The starting design is an antibody Fv that sits against the helices of a carboxymuconolactone decarboxylase-like domain-containing protein from Bacillales.

Target: MNQCLQAIRDYKESVGVFQQMSPEFTQAYNEFTGVSFAEGSLSQKEKQLIALGVSLASQDEYCILYHTMEALHKGATEQEIYEALQVTAALRGGAAFSQLSLVRRALAVFKDQMQ

Starting design: VH: EVQLVESGGGLVQPGGSLRLSCAASGFTLSDYEMNWVRQAPGKGLEWVGEIGSYSGKVTTHYAESVKGRFTISRDDSKNSLYLQMNSLKTEDTAVYYCARILDFIHRLAFPPENKDPWGQGTTVTVSS VL: DIVMTQTPLSLSVTPGQPASISCKSSQSLVFPYGHIALNWVLQKPGQSPQRLIYEASKRASGVPDRFSGSGSGTDFTLKISRVEAEDVGVYYCMQDLYLPTFGQGTKLEIK

Predicted starting complex, target first:
Amino acid sequence: MNQCLQAIRDYKESVGVFQQMSPEFTQAYNEFTGVSFAEGSLSQKEKQLIALGVSLASQDEYCILYHTMEALHKGATEQEIYEALQVTAALRGGAAFSQLSLVRRALAVFKDQMQ
Amino acid sequence: EVQLVESGGGLVQPGGSLRLSCAASGFTLSDYEMNWVRQAPGKGLEWVGEIGSYSGKVTTHYAESVKGRFTISRDDSKNSLYLQMNSLKTEDTAVYYCARILDFIHRLAFPPENKDPWGQGTTVTVSS
Amino acid sequence: DIVMTQTPLSLSVTPGQPASISCKSSQSLVFPYGHIALNWVLQKPGQSPQRLIYEASKRASGVPDRFSGSGSGTDFTLKISRVEAEDVGVYYCMQDLYLPTFGQGTKLEIK
Repeated sequence: MNQCLQAIRDYKESVGVFQQMSPEFTQAYNEFTGVSFAEGSLSQKEKQLIALGVSLASQDEYCILYHTMEALHKGATEQEIYEALQVTAALRGGAAFSQLSLVRRALAVFKDQMQ
Repeated sequence: EVQLVESGGGLVQPGGSLRLSCAASGFTLSDYEMNWVRQAPGKGLEWVGEIGSYSGKVTTHYAESVKGRFTISRDDSKNSLYLQMNSLKTEDTAVYYCARILDFIHRLAFPPENKDPWGQGTTVTVSS
Repeated sequence: DIVMTQTPLSLSVTPGQPASISCKSSQSLVFPYGHIALNWVLQKPGQSPQRLIYEASKRASGVPDRFSGSGSGTDFTLKISRVEAEDVGVYYCMQDLYLPTFGQGTKLEIK
């Protein structure tokens, strides 16, 4: 199993376990994030690119992998994903650049599969 | 060419045991979450359990109705899935299917792969 | 466990007419960031089950566009715009949020 895909599957399993332990909280969280990422004035693609930028700024490895995958799934091009990284780097400098390898790993795994 | 073939069904008395086998071809079974699903006569589909990976380790999950009585295992060298059924009850009478049911994460990551191969089923009858 | 409740359990349709099947889950099937873990599965007579719809509304490969799914949260609908003879079988909703469960099934017959 590719380590990138395994990390995302581990996230799904964790949400499922937390659903069993704290169902009201988890259901509220899932619905809240669903409303946040729904198609609106910004497209779902644009919202995933924003989420990728936030993940890069926060240096959150799981979110970087997840939101790169989600951006590709919503139709983001590789160039659009690199531009989200460029915007983040303008604000967070080397911290954003240091995470490029995670973005490239996700691209290598998911890019060709989603087109 | 992707195939799943179940075997090992039969007639067994209540309290007895039976082991079902599922041979996979055309794909590497250990790369996927694999499921057992059953269908009682004249009834709908009921998920029985799954075997897959979590944090790089083999994990199993079971429906409450079979937990403690059924065990799912696999043999990667034979590309085969097994269901060990113990303490069988008359309500376990069903056709048992093995299936590769892709979870939504797998489909999200690899959208073109959206077929779920199922076997033809093997019949288990639990009767006195 | 997430309980899936289908209505109707049986449906008789004149060829060329629309059909609609409802599915209600005991818990929301929304996963973080708006994914919907709801699927529709068809078991044709004498065949193994096949997935028709995933993510509530997305058609599996090779599924005709007369099949459509909709819904979010706990309420979901499968529609067939014009029923054909090949559509007979039992339709199940299935959740794959975690520990999969199936609805009771809806038997579709041609009148």

Binder residues are marked HC (heavy chain) or LC (light chain) and numbered sequentially along each chain; unmarked residues belong to the target. CDR-H3 reaches Lys12, His73 and the target's C-terminal end, while CDR-L1 lies across Val15, Asn30 and Tyr66. All structures and binding outcomes here are computed, not measured. Each candidate is compared with its template, the best design so far.

## Candidate 1

True or false: LC Gln27Tyr is predicted to outperform the starting design in binding.

Result: True, and it becomes the template. Glutamine hydrogen-bonds to target Gln19 and Gln27. Tyrosine rests against both and Pro23, and hydrogen-bonds to the backbone of target Pro23 and Gln27. Its broad ring and hydroxyl probably suit this helical surface better.

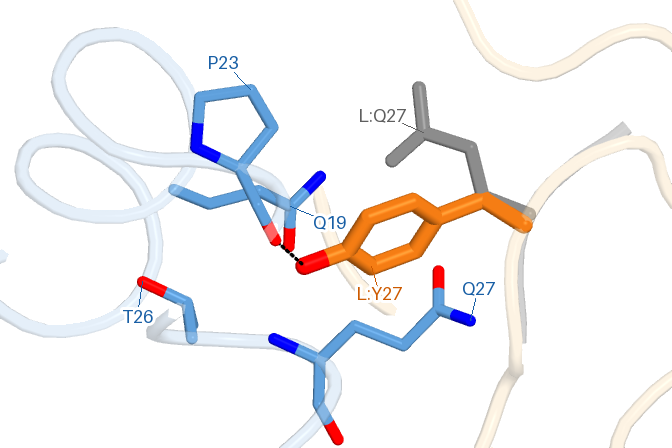
LC Gln27Tyr beside target Gln19, Pro23 and Gln27, with the old side chain gray, the new orange and target residues blue. These views use one predicted model apiece and draw its polar contacts as dashes; only those that persist from model to model count as bonds in the text.

## Candidate 2

Is LC Phe31His a weaker or stronger partner for the target?

Result: Weaker, by prediction, so the template stays. Phenylalanine nestles against Tyr11, Lys12 and Val15, whereas histidine only grazes Val15 and Asn30. The smaller, more polar ring seems to fill this patch poorly.

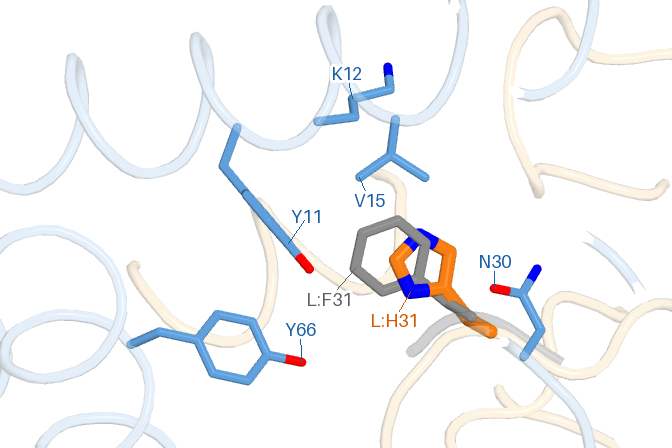
LC Phe31His near target Tyr11, Lys12, Val15 and Asn30.

## Candidate 3

For HC Ser55Gly with LC Tyr27Gln, which way, if any, does binding move?

Result: Downward, as modelled, and neither is kept. Glycine in CDR-H2 preserves the backbone hydrogen bond to Asp10 but loses serine's side-chain bond. Glutamine bonds to Gln19 but gives up tyrosine's packing. The reversal of candidate 1 may explain the decline, leaving glycine's share unknown.

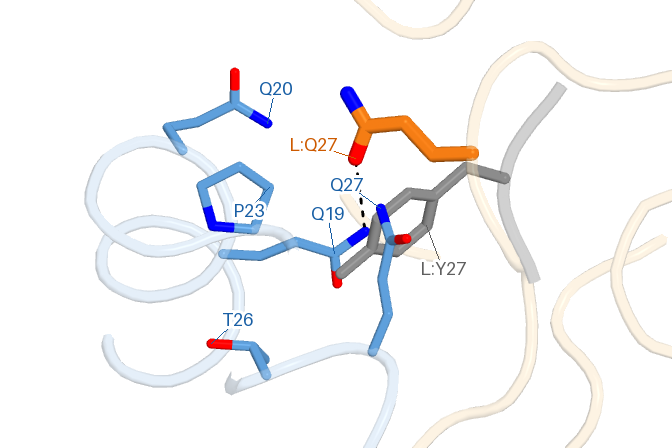
LC Tyr27Gln near target Gln19, Pro23 and Gln27.

## Candidate 4

True or false: HC Pro111His would outperform the template.

Result: False, the two are predicted to roughly tie, and proline stays. This CDR-H3 proline leans on Gln113, while histidine merely brushes Gln113, Met114 and Gln115. That packing apparently contributes little.

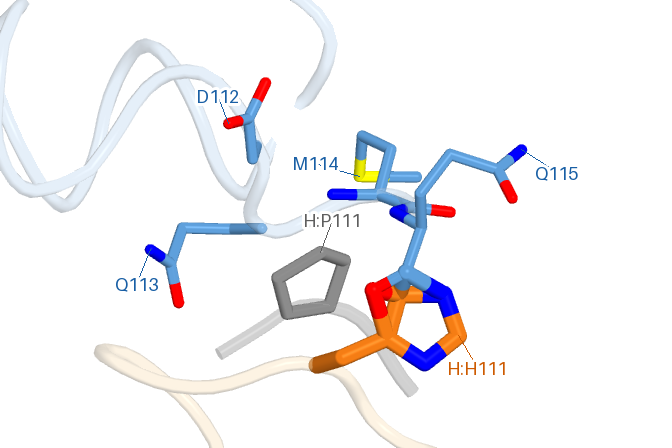
HC Pro111His beside target Gln113, Met114 and Gln115.

## Candidate 5

Does LC Tyr33Asn make a weaker or stronger partner?

Result: Much weaker, by prediction, so tyrosine stays. Its ring contacts Thr33, Phe37, Tyr66 and His67. Asparagine retains the backbone hydrogen bond to Thr33 and adds a bond to Tyr66, but loses the packing against Thr33 and His67. An extra polar contact seems a poor exchange for a ring spanning these helices.

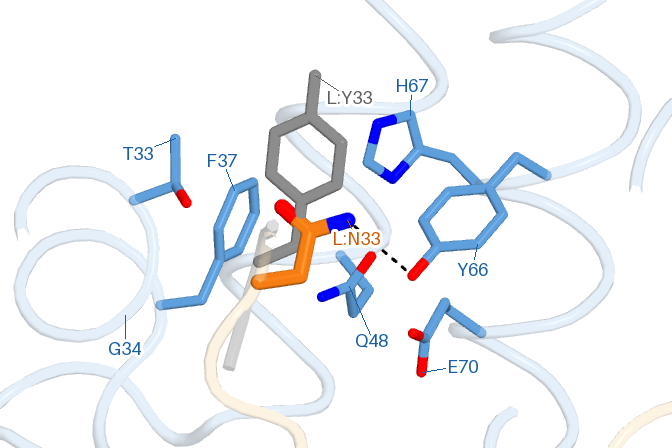
LC Tyr33Asn among target Thr33, Phe37, Tyr66 and His67.

## Candidate 6

For HC Pro112Ile, what is the direction of any change in binding?

Result: Upward: predicted binding improves, making this the template. Proline has no consistent target contact. Isoleucine lies against Gln113 and Gln115 and forms a backbone-to-backbone hydrogen bond with Gln113. Nearby, HC Phe110 gains contact with target Val109, Phe110 and Gln113. Replacing proline frees the backbone and supplies an amide hydrogen, which may help CDR-H3 settle here.

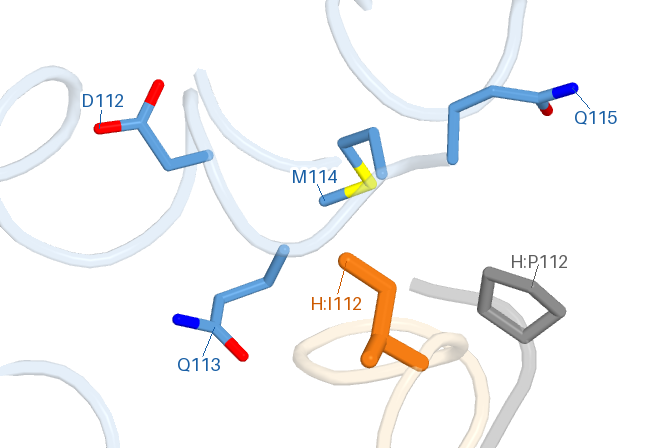
HC Pro112Ile beside target Gln113 and Gln115.

## Candidate 7

True or false: HC Leu108Ile with LC Pro32Asn would outperform the template.

Result: True, as computed, and both are carried forward. Isoleucine keeps leucine's contacts with Met69 and His73 and adds Glu70. LC Pro32 lies against Val15, Tyr29 and Asn30; asparagine retains the Tyr29 packing and hydrogen-bonds to Tyr11 and Asn30. Satisfying these polar groups plausibly helps, but neither substitution is tested alone.

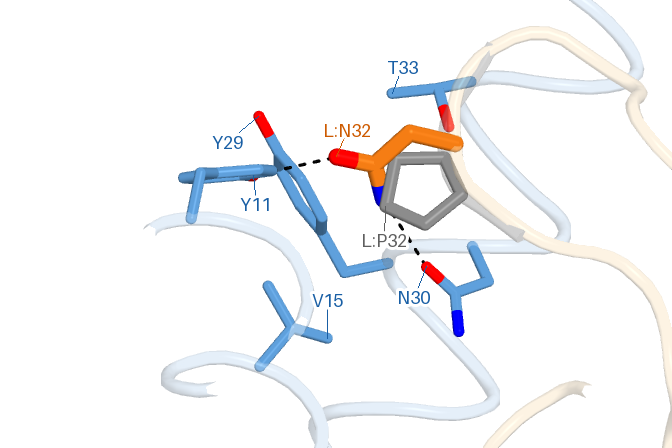
LC Pro32Asn among target Tyr11, Tyr29 and Asn30.

## Candidate 8

Is HC Arg107Thr a weaker or stronger partner?

Result: Weaker, the prediction suggests, so arginine stays. Arginine scarcely reaches His73, while threonine hydrogen-bonds to it through its backbone. These local contacts do not explain the decline, though HC Asp103 and HC Ala109 lose packing elsewhere.

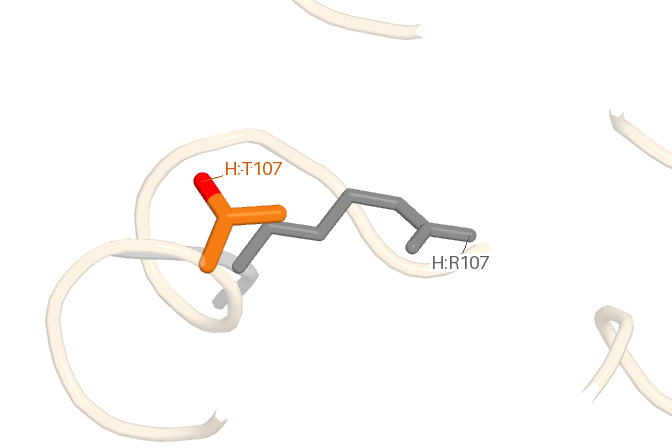
HC Arg107Thr, with no target residue near enough to draw.

## Candidate 9

For HC Asp103Asn, which way, if any, does binding shift?

Result: Downward: modelled binding deteriorates, and the template stands. Aspartate forms salt bridges with Arg9 and Lys12. Asparagine, similar in size but neutral, still touches Lys12 yet loses both bridges, suggesting that the negative charge matters.

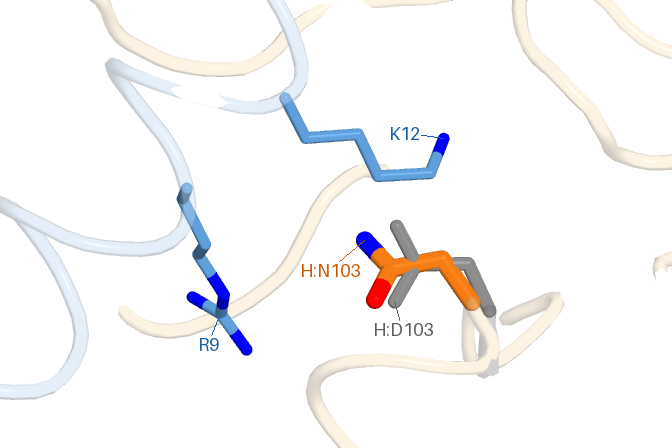
HC Asp103Asn beside target Arg9 and Lys12.

## Candidate 10

True or false: HC His106Glu would outperform the template.

Result: False, it is predicted to underperform and is dropped. Histidine's hydrogen bond to Arg9 gives way to a salt bridge and packing. However, HC Ala109 loses Met69, and HC Phe110 loses target Val109 and Phe110. These nonpolar losses along CDR-H3 may outweigh the new charge pair.

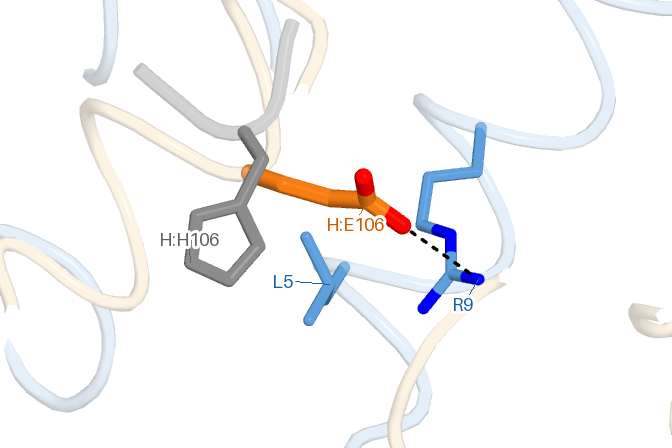
HC His106Glu near target Leu5 and Arg9.

## Candidate 11

Does HC Asp103Ile with LC Phe31Leu make a weaker or stronger partner?

Result: Far weaker, as computed, so neither is kept. Isoleucine touches Lys12 but cannot form aspartate's salt bridges. Leucine loses phenylalanine's hold on Tyr11, Lys12 and Val15, only skimming Asn30. Both remove interactions around Lys12, although their costs cannot be separated.

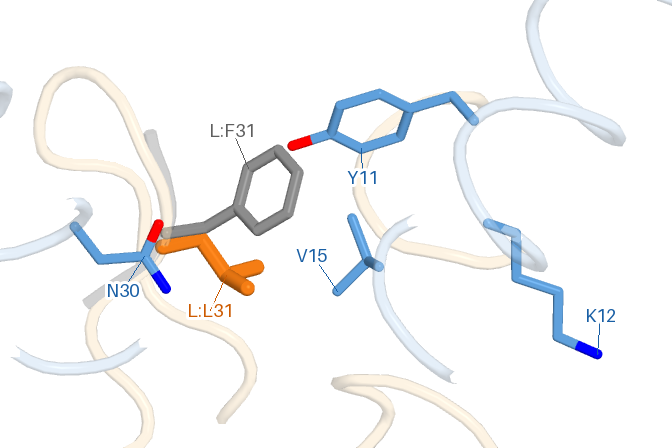
LC Phe31Leu near target Tyr11, Lys12, Val15 and Asn30.

## Candidate 12

For LC Phe31Leu with LC His35Tyr, what is the direction of any change in binding?

Result: Sharply downward in the prediction, leaving the template unchanged. Leucine again loses phenylalanine's packing. Tyrosine preserves histidine's hydrogen bond and packing with Glu70 and adds a bond to Lys74. Leucine is therefore the likelier cause, though neither change is isolated.

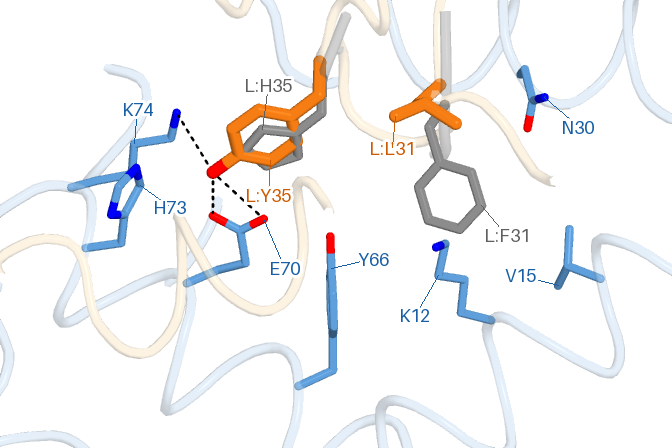
LC His35Tyr and LC Phe31Leu with target Lys12, Val15, Glu70 and Lys74.

## Candidate 13

True or false: LC Tyr27Arg would outperform the template.

Result: False, it is expected to underperform, so tyrosine stays. Arginine hydrogen-bonds to Gln19 but loses the ring's packing and the bonds to the target backbone. Like glutamine, this flexible polar side chain seems unable to cover the same surface.

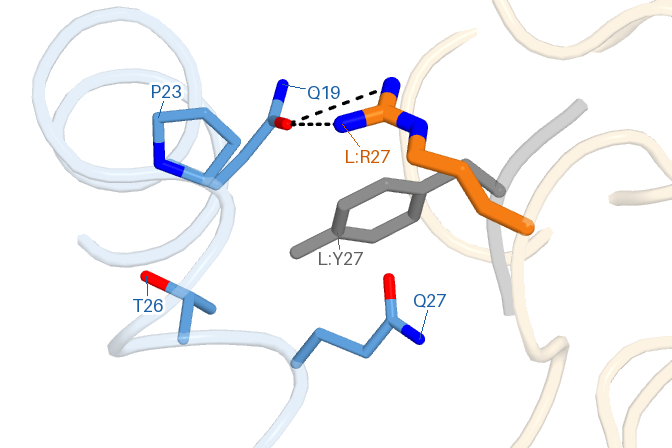
LC Tyr27Arg beside target Gln19, Pro23 and Gln27.

## Candidate 14

Is LC Val30Gly a weaker or stronger partner?

Result: Weaker, as modelled, so valine stays. The backbone hydrogen bond to Asn30 survives, but valine's contact with Glu31 disappears. Glycine may also loosen CDR-L1.

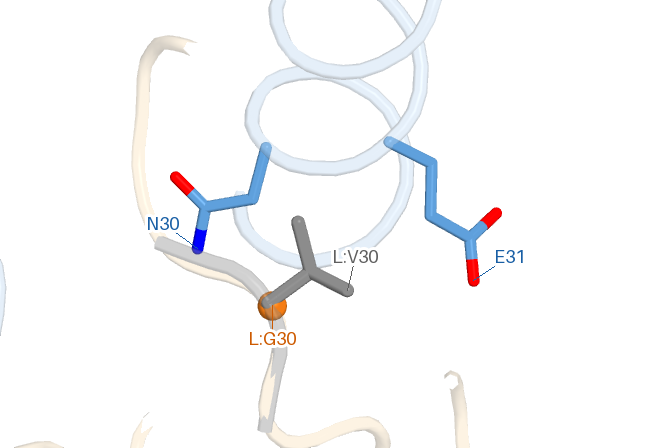
LC Val30Gly beside target Asn30 and Glu31.

## What the predictions favor

Candidate 7 is the best design, predicted to bind far better than the start. It carries HC Leu108Ile, HC Pro112Ile, LC Gln27Tyr and LC Pro32Asn.

Final design: VH: EVQLVESGGGLVQPGGSLRLSCAASGFTLSDYEMNWVRQAPGKGLEWVGEIGSYSGKVTTHYAESVKGRFTISRDDSKNSLYLQMNSLKTEDTAVYYCARILDFIHRIAFPIENKDPWGQGTTVTVSS VL: DIVMTQTPLSLSVTPGQPASISCKSSYSLVFNYGHIALNWVLQKPGQSPQRLIYEASKRASGVPDRFSGSGSGTDFTLKISRVEAEDVGVYYCMQDLYLPTFGQGTKLEIK

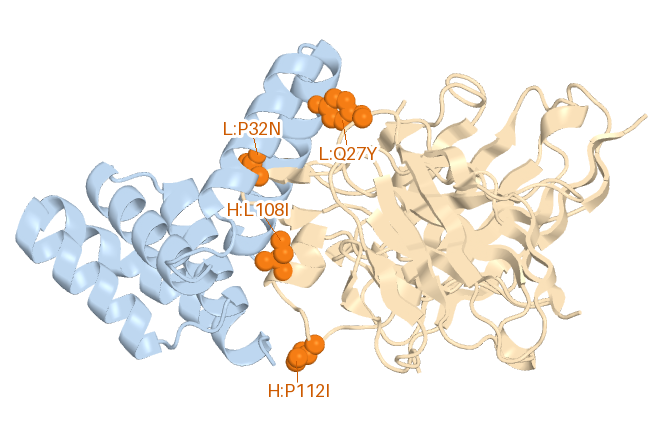
The final complex, with the target pale blue, the binder pale orange and side chains that differ from the start as orange spheres.

In CDR-L1, the predictions favor large aromatic side chains against the target's helices: LC Tyr27 by Pro23, LC Phe31 by Tyr11 and Val15, and especially LC Tyr33 by Phe37 and Tyr66. LC Val30 adds compact packing. In CDR-H3, they favor a negative charge at HC Asp103, facing Arg9 and Lys12, and nonpolar HC Ile112 against the target's C-terminal end. Branched HC Ile108 and hydrogen-bonding LC Asn32 are favored as a pair.

The predictions disfavor trading those aromatics for smaller or more polar residues, neutralizing HC Asp103, and introducing HC Glu106 or HC Thr107. On this target, a new hydrogen bond or salt bridge often fails to pay when packing is lost with it.